The target was small nuclear ribonucleoprotein Sm D2 from Parabasalia, a member of the Sm family that forms rings around spliceosomal RNAs.

Target sequence: MTEDPQPEDSMEPSEMTNLQTGPMAPIVKAVYDKEPLLIALRSNRKLYGYIKAVDRHWNMILEHVIEITPTPAKPGQPAAAPIQRRINRLFLRGDNVICIYPNPKPIENSA

The starting binder was a 64-residue miniprotein: SPYLSRLLIMPFGSIRYKKDFDIFKKLAKENGVTKKDVEKYLEPYKDYDSDAYKDGKELLKNWD

Here is the predicted structure of the unmutated complex.
Amino acid sequence: MTEDPQPEDSMEPSEMTNLQTGPMAPIVKAVYDKEPLLIALRSNRKLYGYIKAVDRHWNMILEHVIEITPTPAKPGQPAAAPIQRRINRLFLRGDNVICIYPNPKPIENSA
Amino acid sequence: SPYLSRLLIMPFGSIRYKKDFDIFKKLAKENGVTKKDVEKYLEPYKDYDSDAYKDGKELLKNWD
Repeated sequence: MTEDPQPEDSMEPSEMTNLQTGPMAPIVKAVYDKEPLLIALRSNRKLYGYIKAVDRHWNMILEHVIEITPTPAKPGQPAAAPIQRRINRLFLRGDNVICIYPNPKPIENSA
Repeated sequence: SPYLSRLLIMPFGSIRYKKDFDIFKKLAKENGVTKKDVEKYLEPYKDYDSDAYKDGKELLKNWD
């Protein structure tokens, strides 16, 4: 018994149309254009990186991530620079996402 | 801000707690995003996910 081959297995037009024509359209565009996004998390951290995959529940696979953790200012001291940590690949649960900033400016590395 | 654009994307339908919306609201206001901007972003949800749209409209009542 042979199984019918699935046409368009690499891309499902109905799924892309749902995401691309709805409120997630800017996210889908960034995935296609290979543009980075900045994602604010519930934990007061931000992730700068590239979305490899996303679903309708905002679960994401991210690559080339820079995790940005704010450093609380201490009394009598100027605000310290945030801590940056590089993560090659990260699975992010959608329920951790507060908002997403499209088209962020690149993050500069300190020597 | 060198890291920001004018558009913030909130995952309506995924926010379960008022605390999460308060965090979003603070970030949005810090970046000059107004209630009207968020209402415009929410409009595509009306035909995409009506439950998320209704939840988003209710959350926006707490904007002020």

The site on the target comprised the strand from I98 to Y101, its flanking residues from G94 to K105, and nearby P23, P26, I27, R42 and W58. The binder met it with a long N-terminal loop and two helices. Residues below are the binder's unless marked as the target's. All structures and outcomes here are computational predictions, and none comes from an assay.

Round 1 made the replacement D20H, which seemed to hurt predicted binding. In the first helix, D20 had formed a salt bridge with target R42 and rested against target I98. Histidine still touched both and hydrogen-bonded to the arginine, while S14 gained a hydrogen bond to the target I98 backbone. These apparently did not make up for the lost negative charge.

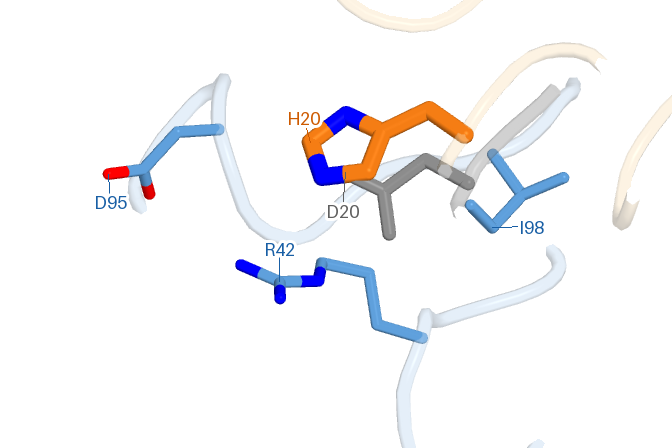
D20H with target R42, D95 and I98, showing the old side chain in gray, the new one in orange and the target's residues in blue. Here and below, any dashes link polar atoms that lie close in one sampled model; the discussion ignores those that don't recur across predictions.

Round 2 tried I15N, which was predicted to be detrimental. The loop isoleucine had only grazed target V97, and the polar asparagine kept no steady contact. Neighboring R16 gained backbone hydrogen bonds to target G94 and V97 and contact with target D95, so the contacts do not readily explain the decline.

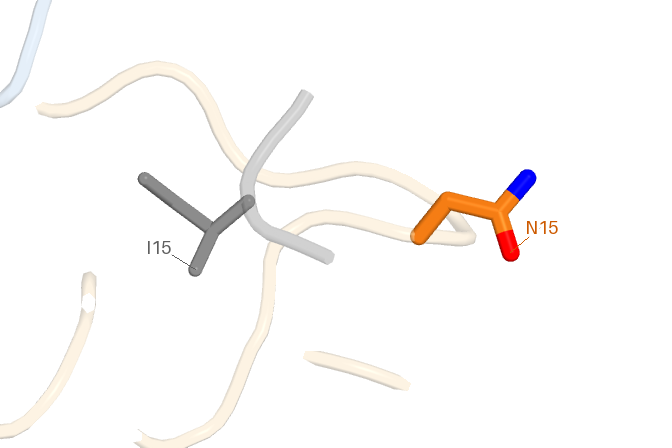
I15N, with the old binder laid onto the new pose and no target residue near enough to draw.

In round 3, the P11L variant was judged likely to bind far less avidly than the current lead. P11, in the loop, had nestled against target W58, V97 and I98, and with leucine the binder could not be placed reliably. Since leucine is also hydrophobic, proline's compact ring or its restraint of the backbone probably mattered.

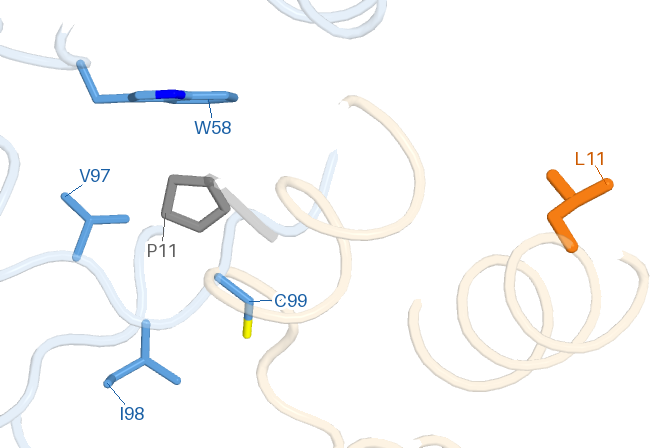
P11L laid onto the earlier design's pose, with target W58, V97, I98 and C99.

Round 4 introduced P11M+Y17D, and the binder was expected to grip much more loosely. This removed the same proline and put an acid in place of a loop tyrosine that had brushed target R42. Again no dependable binding mode emerged. Losing the proline may have been enough, but Y17D was not tested alone.

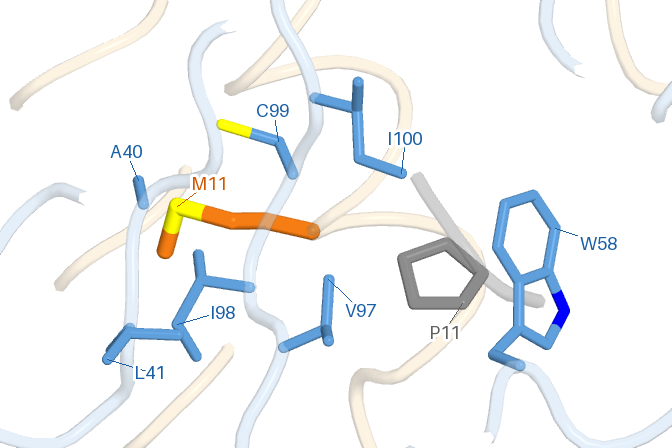
P11M laid onto the earlier design's pose, with target A40, L41, W58, V97, I98, C99 and I100.

After P2L in round 5, predicted binding was essentially unchanged. P2, near the start of the chain, had scarcely reached target K105, and leucine made no lasting contact, although L8 picked up target C99. The position appeared peripheral, and the starting design remained the current lead.

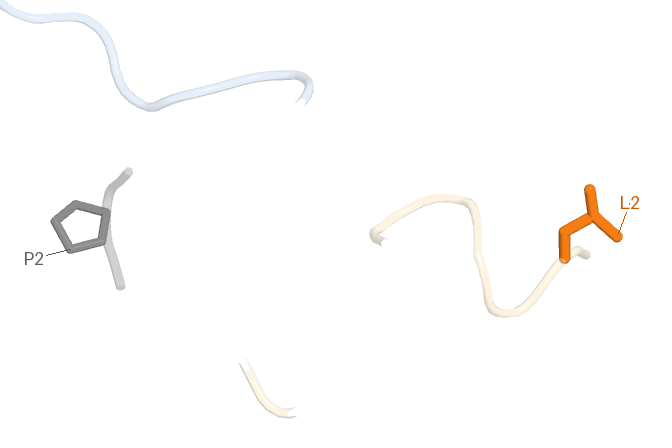
P2L, with the old binder laid onto the new pose and no target residue within drawing range.

Round 6 made the replacement Y45K, and the computed outcome was a steep decline. In the second helix, Y45 had lain against target P23, and the lysine variant had no credible pose. Aromatic rings stack well on proline, a fit that a flexible, charged chain probably could not reproduce.

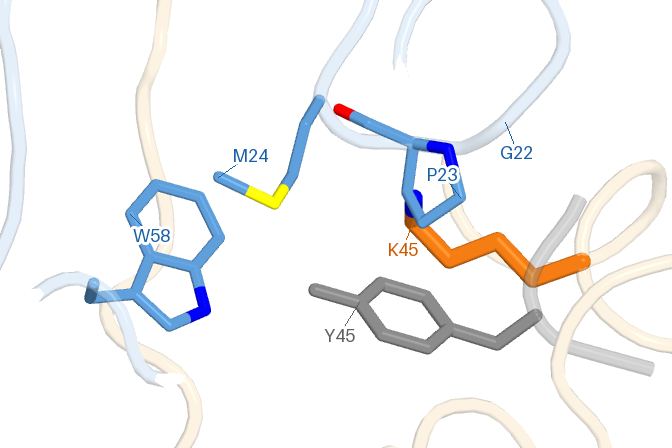
Y45K laid onto the earlier design's pose, with target G22, P23, M24 and W58.

Round 7 combined S14M+Y45F, which seemed to help predicted binding. The loop serine had only skimmed target H57 and W58, whereas the longer, nonpolar methionine settled against target W58, G94 and D95. F45 kept the contact with target P23, suggesting that the tyrosine hydroxyl was dispensable. Elsewhere, L27 reached target C99 and Y48 left target G22. Methionine's added packing was a plausible cause, but neither replacement was isolated. Both were carried forward as the current lead.

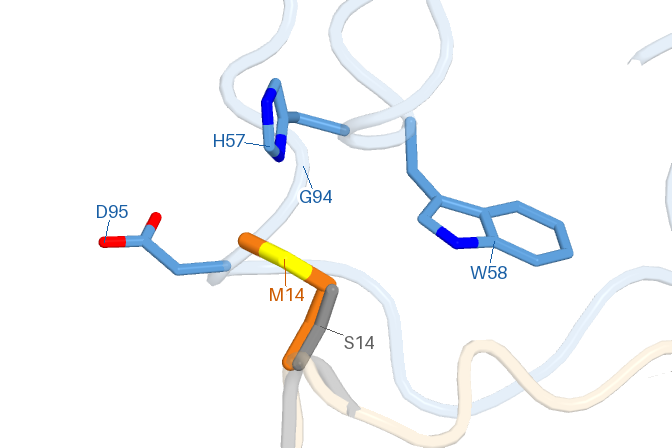
S14M with target H57, W58, G94 and D95.

In round 8, S5L+D20Q was predicted to be severely detrimental. S5, in the loop, had lightly touched target P102 and N103, while D20 had supplied the salt bridge to target R42. The variant could not be docked with confidence. Neutralizing the acid fitted the decline seen with D20H, though the bulkier leucine may have contributed.

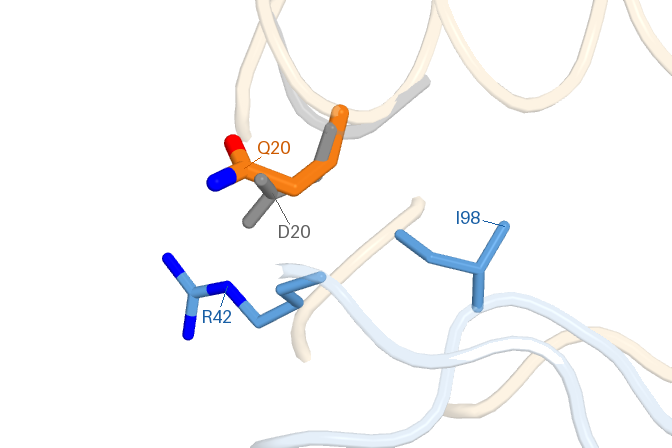
D20Q with target R42 and I98.

The Y3F+I9V variant of round 9 was modelled as binding less avidly than the current lead. Loop position 3 had no steady contact with either ring. Valine kept I9's packing against target P26, I27, W58 and I100, and its backbone hydrogen bond to target I100. Being one carbon smaller, it may have filled that hydrophobic hollow less well, but the unchanged contacts left the cause open.

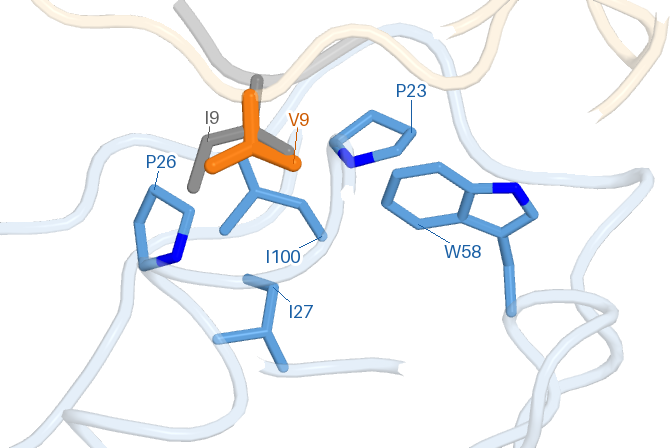
I9V with target P23, P26, I27, W58 and I100.

Round 10 brought L8M+R16M, and the binder was expected to hold the target more loosely. M8 lay against target C99 and Y101 just as leucine had. Further along the loop, R16 had lacked a stable contact, and M16 merely grazed target V97 and I98. L27 lost target C99 while Y48 regained target G22. Methionine's flexibility or the lost charge could have been responsible, and the two replacements could not be separated.

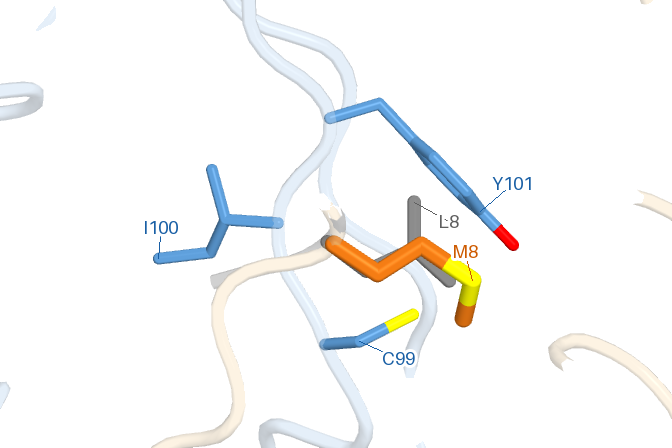
L8M with target C99, I100 and Y101.

With P44D in round 11, binding was tentatively predicted to improve. In the current lead, this second-helix proline had only just reached target P23, and aspartate sat more fully against it. L4 gained contact with target N103, Y17 with target R42 and F45 with target W58, while L27 lost target C99 and N31 lost target Y101. Aspartate formed no salt bridge, so removing a proline may have let the helix and the wider interface settle better. This variant became the current lead.

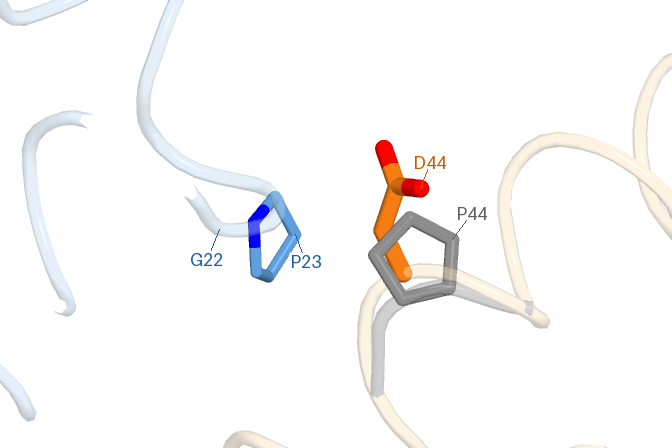
P44D with target G22 and P23.

Round 12 tested L27A, and the computed result was a decline. From the first helix, leucine had lightly touched target A40, I98, C99 and Y101, whereas alanine reached only the last two. The larger side chain probably provided useful hydrophobic cover, or supported the binder's own fold.

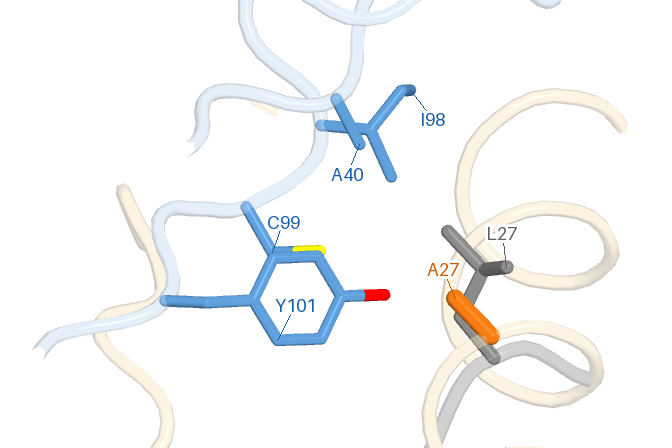
L27A with target A40, I98, C99 and Y101.

In round 13, F12P seemed to hurt predicted binding badly. The loop phenylalanine had only brushed target W58, and proline actually made fuller contact with it. However, M14 lost target W58, G94 and D95 and moved to target I98, while Y48 picked up target G22. A second proline directly after P11 probably redirected the loop and displaced the methionine.

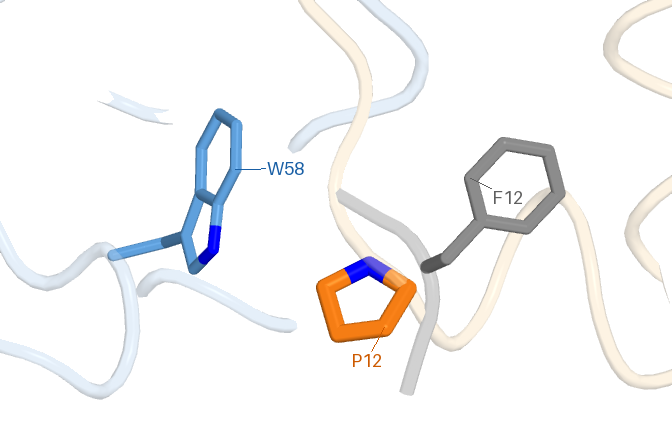
F12P with target W58.

Round 14 tried S5K, which was modelled as detrimental. Serine had sat at the fringe of target P102 and N103, and lysine grazed only the latter. L4 also lost target N103, and L7 lost target P102. A long, positive side chain may have unsettled this stretch of loop, perhaps through repulsion from target K105.

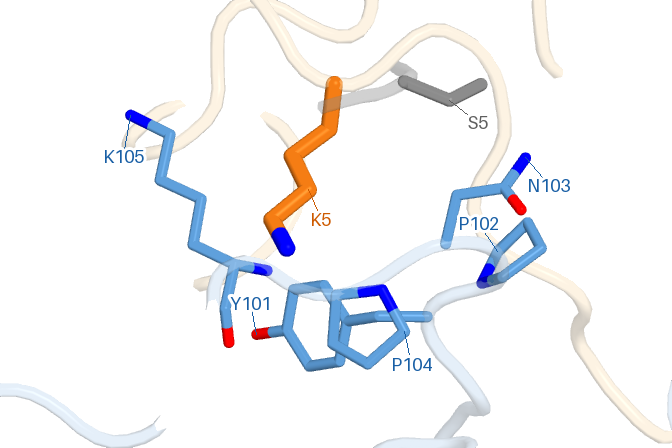
S5K with target Y101, P102, N103, P104 and K105.

The G13A variant of round 15 was predicted to bind less avidly than the current lead. Neither residue touched the target steadily, yet L4 lost target N103 and Y17 lost target R42. Glycine allows backbone angles that alanine disfavors, so the cost probably came through the loop's shape.

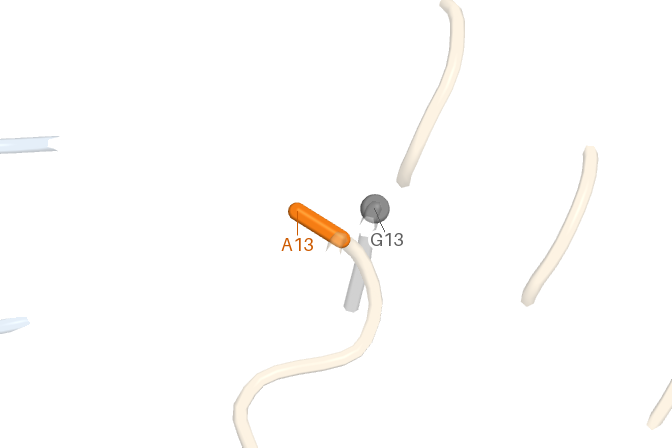
G13A, with no target residue close enough to be drawn.

Round 16 made the replacement F24I, and the binder was expected to grip about as tightly as the current lead. This first-helix position traded contact with target C99 for target I98. P11 also gained target I98 and N31 regained target Y101, while L4 lost target N103. Either hydrophobic side chain appeared to serve, and F24 was retained.

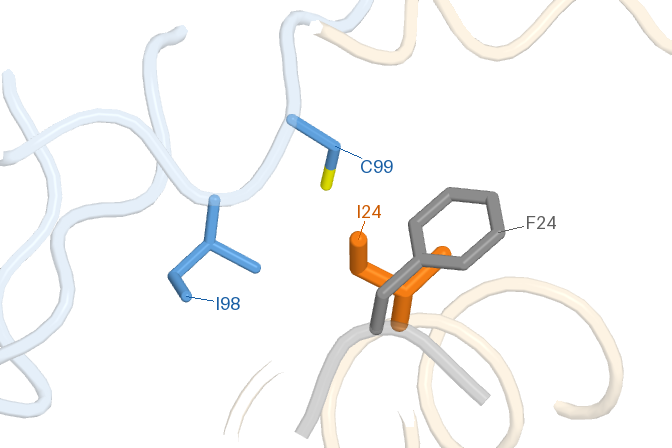
F24I with target I98 and C99.

The best design overall was the one from round 11, carrying S14M+P44D+Y45F. It was predicted to bind far better than the starting design, with a confidently modelled interface.

Final sequence: SPYLSRLLIMPFGMIRYKKDFDIFKKLAKENGVTKKDVEKYLEDFKDYDSDAYKDGKELLKNWD

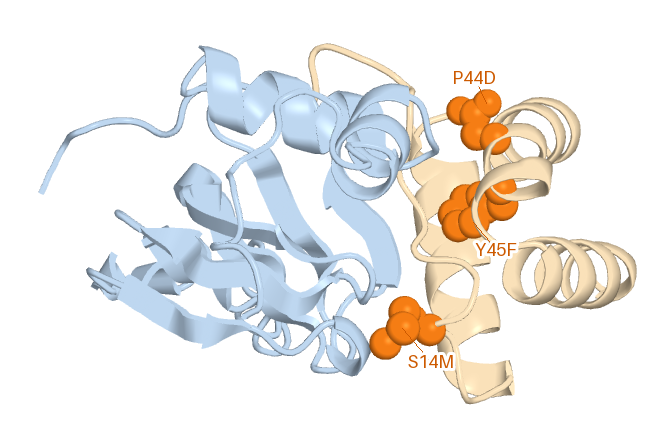
The whole final complex, with the target in pale blue, the binder in pale orange and side chains that differ from the start as orange spheres.

For this target, the predictions favored a loop running along the strand and filling the hydrophobic surface beside it. I9 paired its backbone with target I100 and packed toward target P26, I27 and W58, with L8 covering target C99 and Y101. Proline at 11 and methionine at 14 both lay against target W58, although the evidence for L8, I9 and M14 came only from paired replacements. In the first helix, the predictions favored an acid at 20 facing target R42, leucine over alanine at 27, and a sizable hydrophobic residue at 24. In the second, they favored an aromatic ring at 45 and aspartate over proline at 44, joining Y41 and Y48 around target P23.

The modelled outcomes argued against neutralizing D20, placing lysine at 5 or 45, or putting asparagine at 15. They also argued against changes likely to reshape the loop, namely replacing P11 or G13 or adding proline at 12, even where the residue itself hardly touched the target.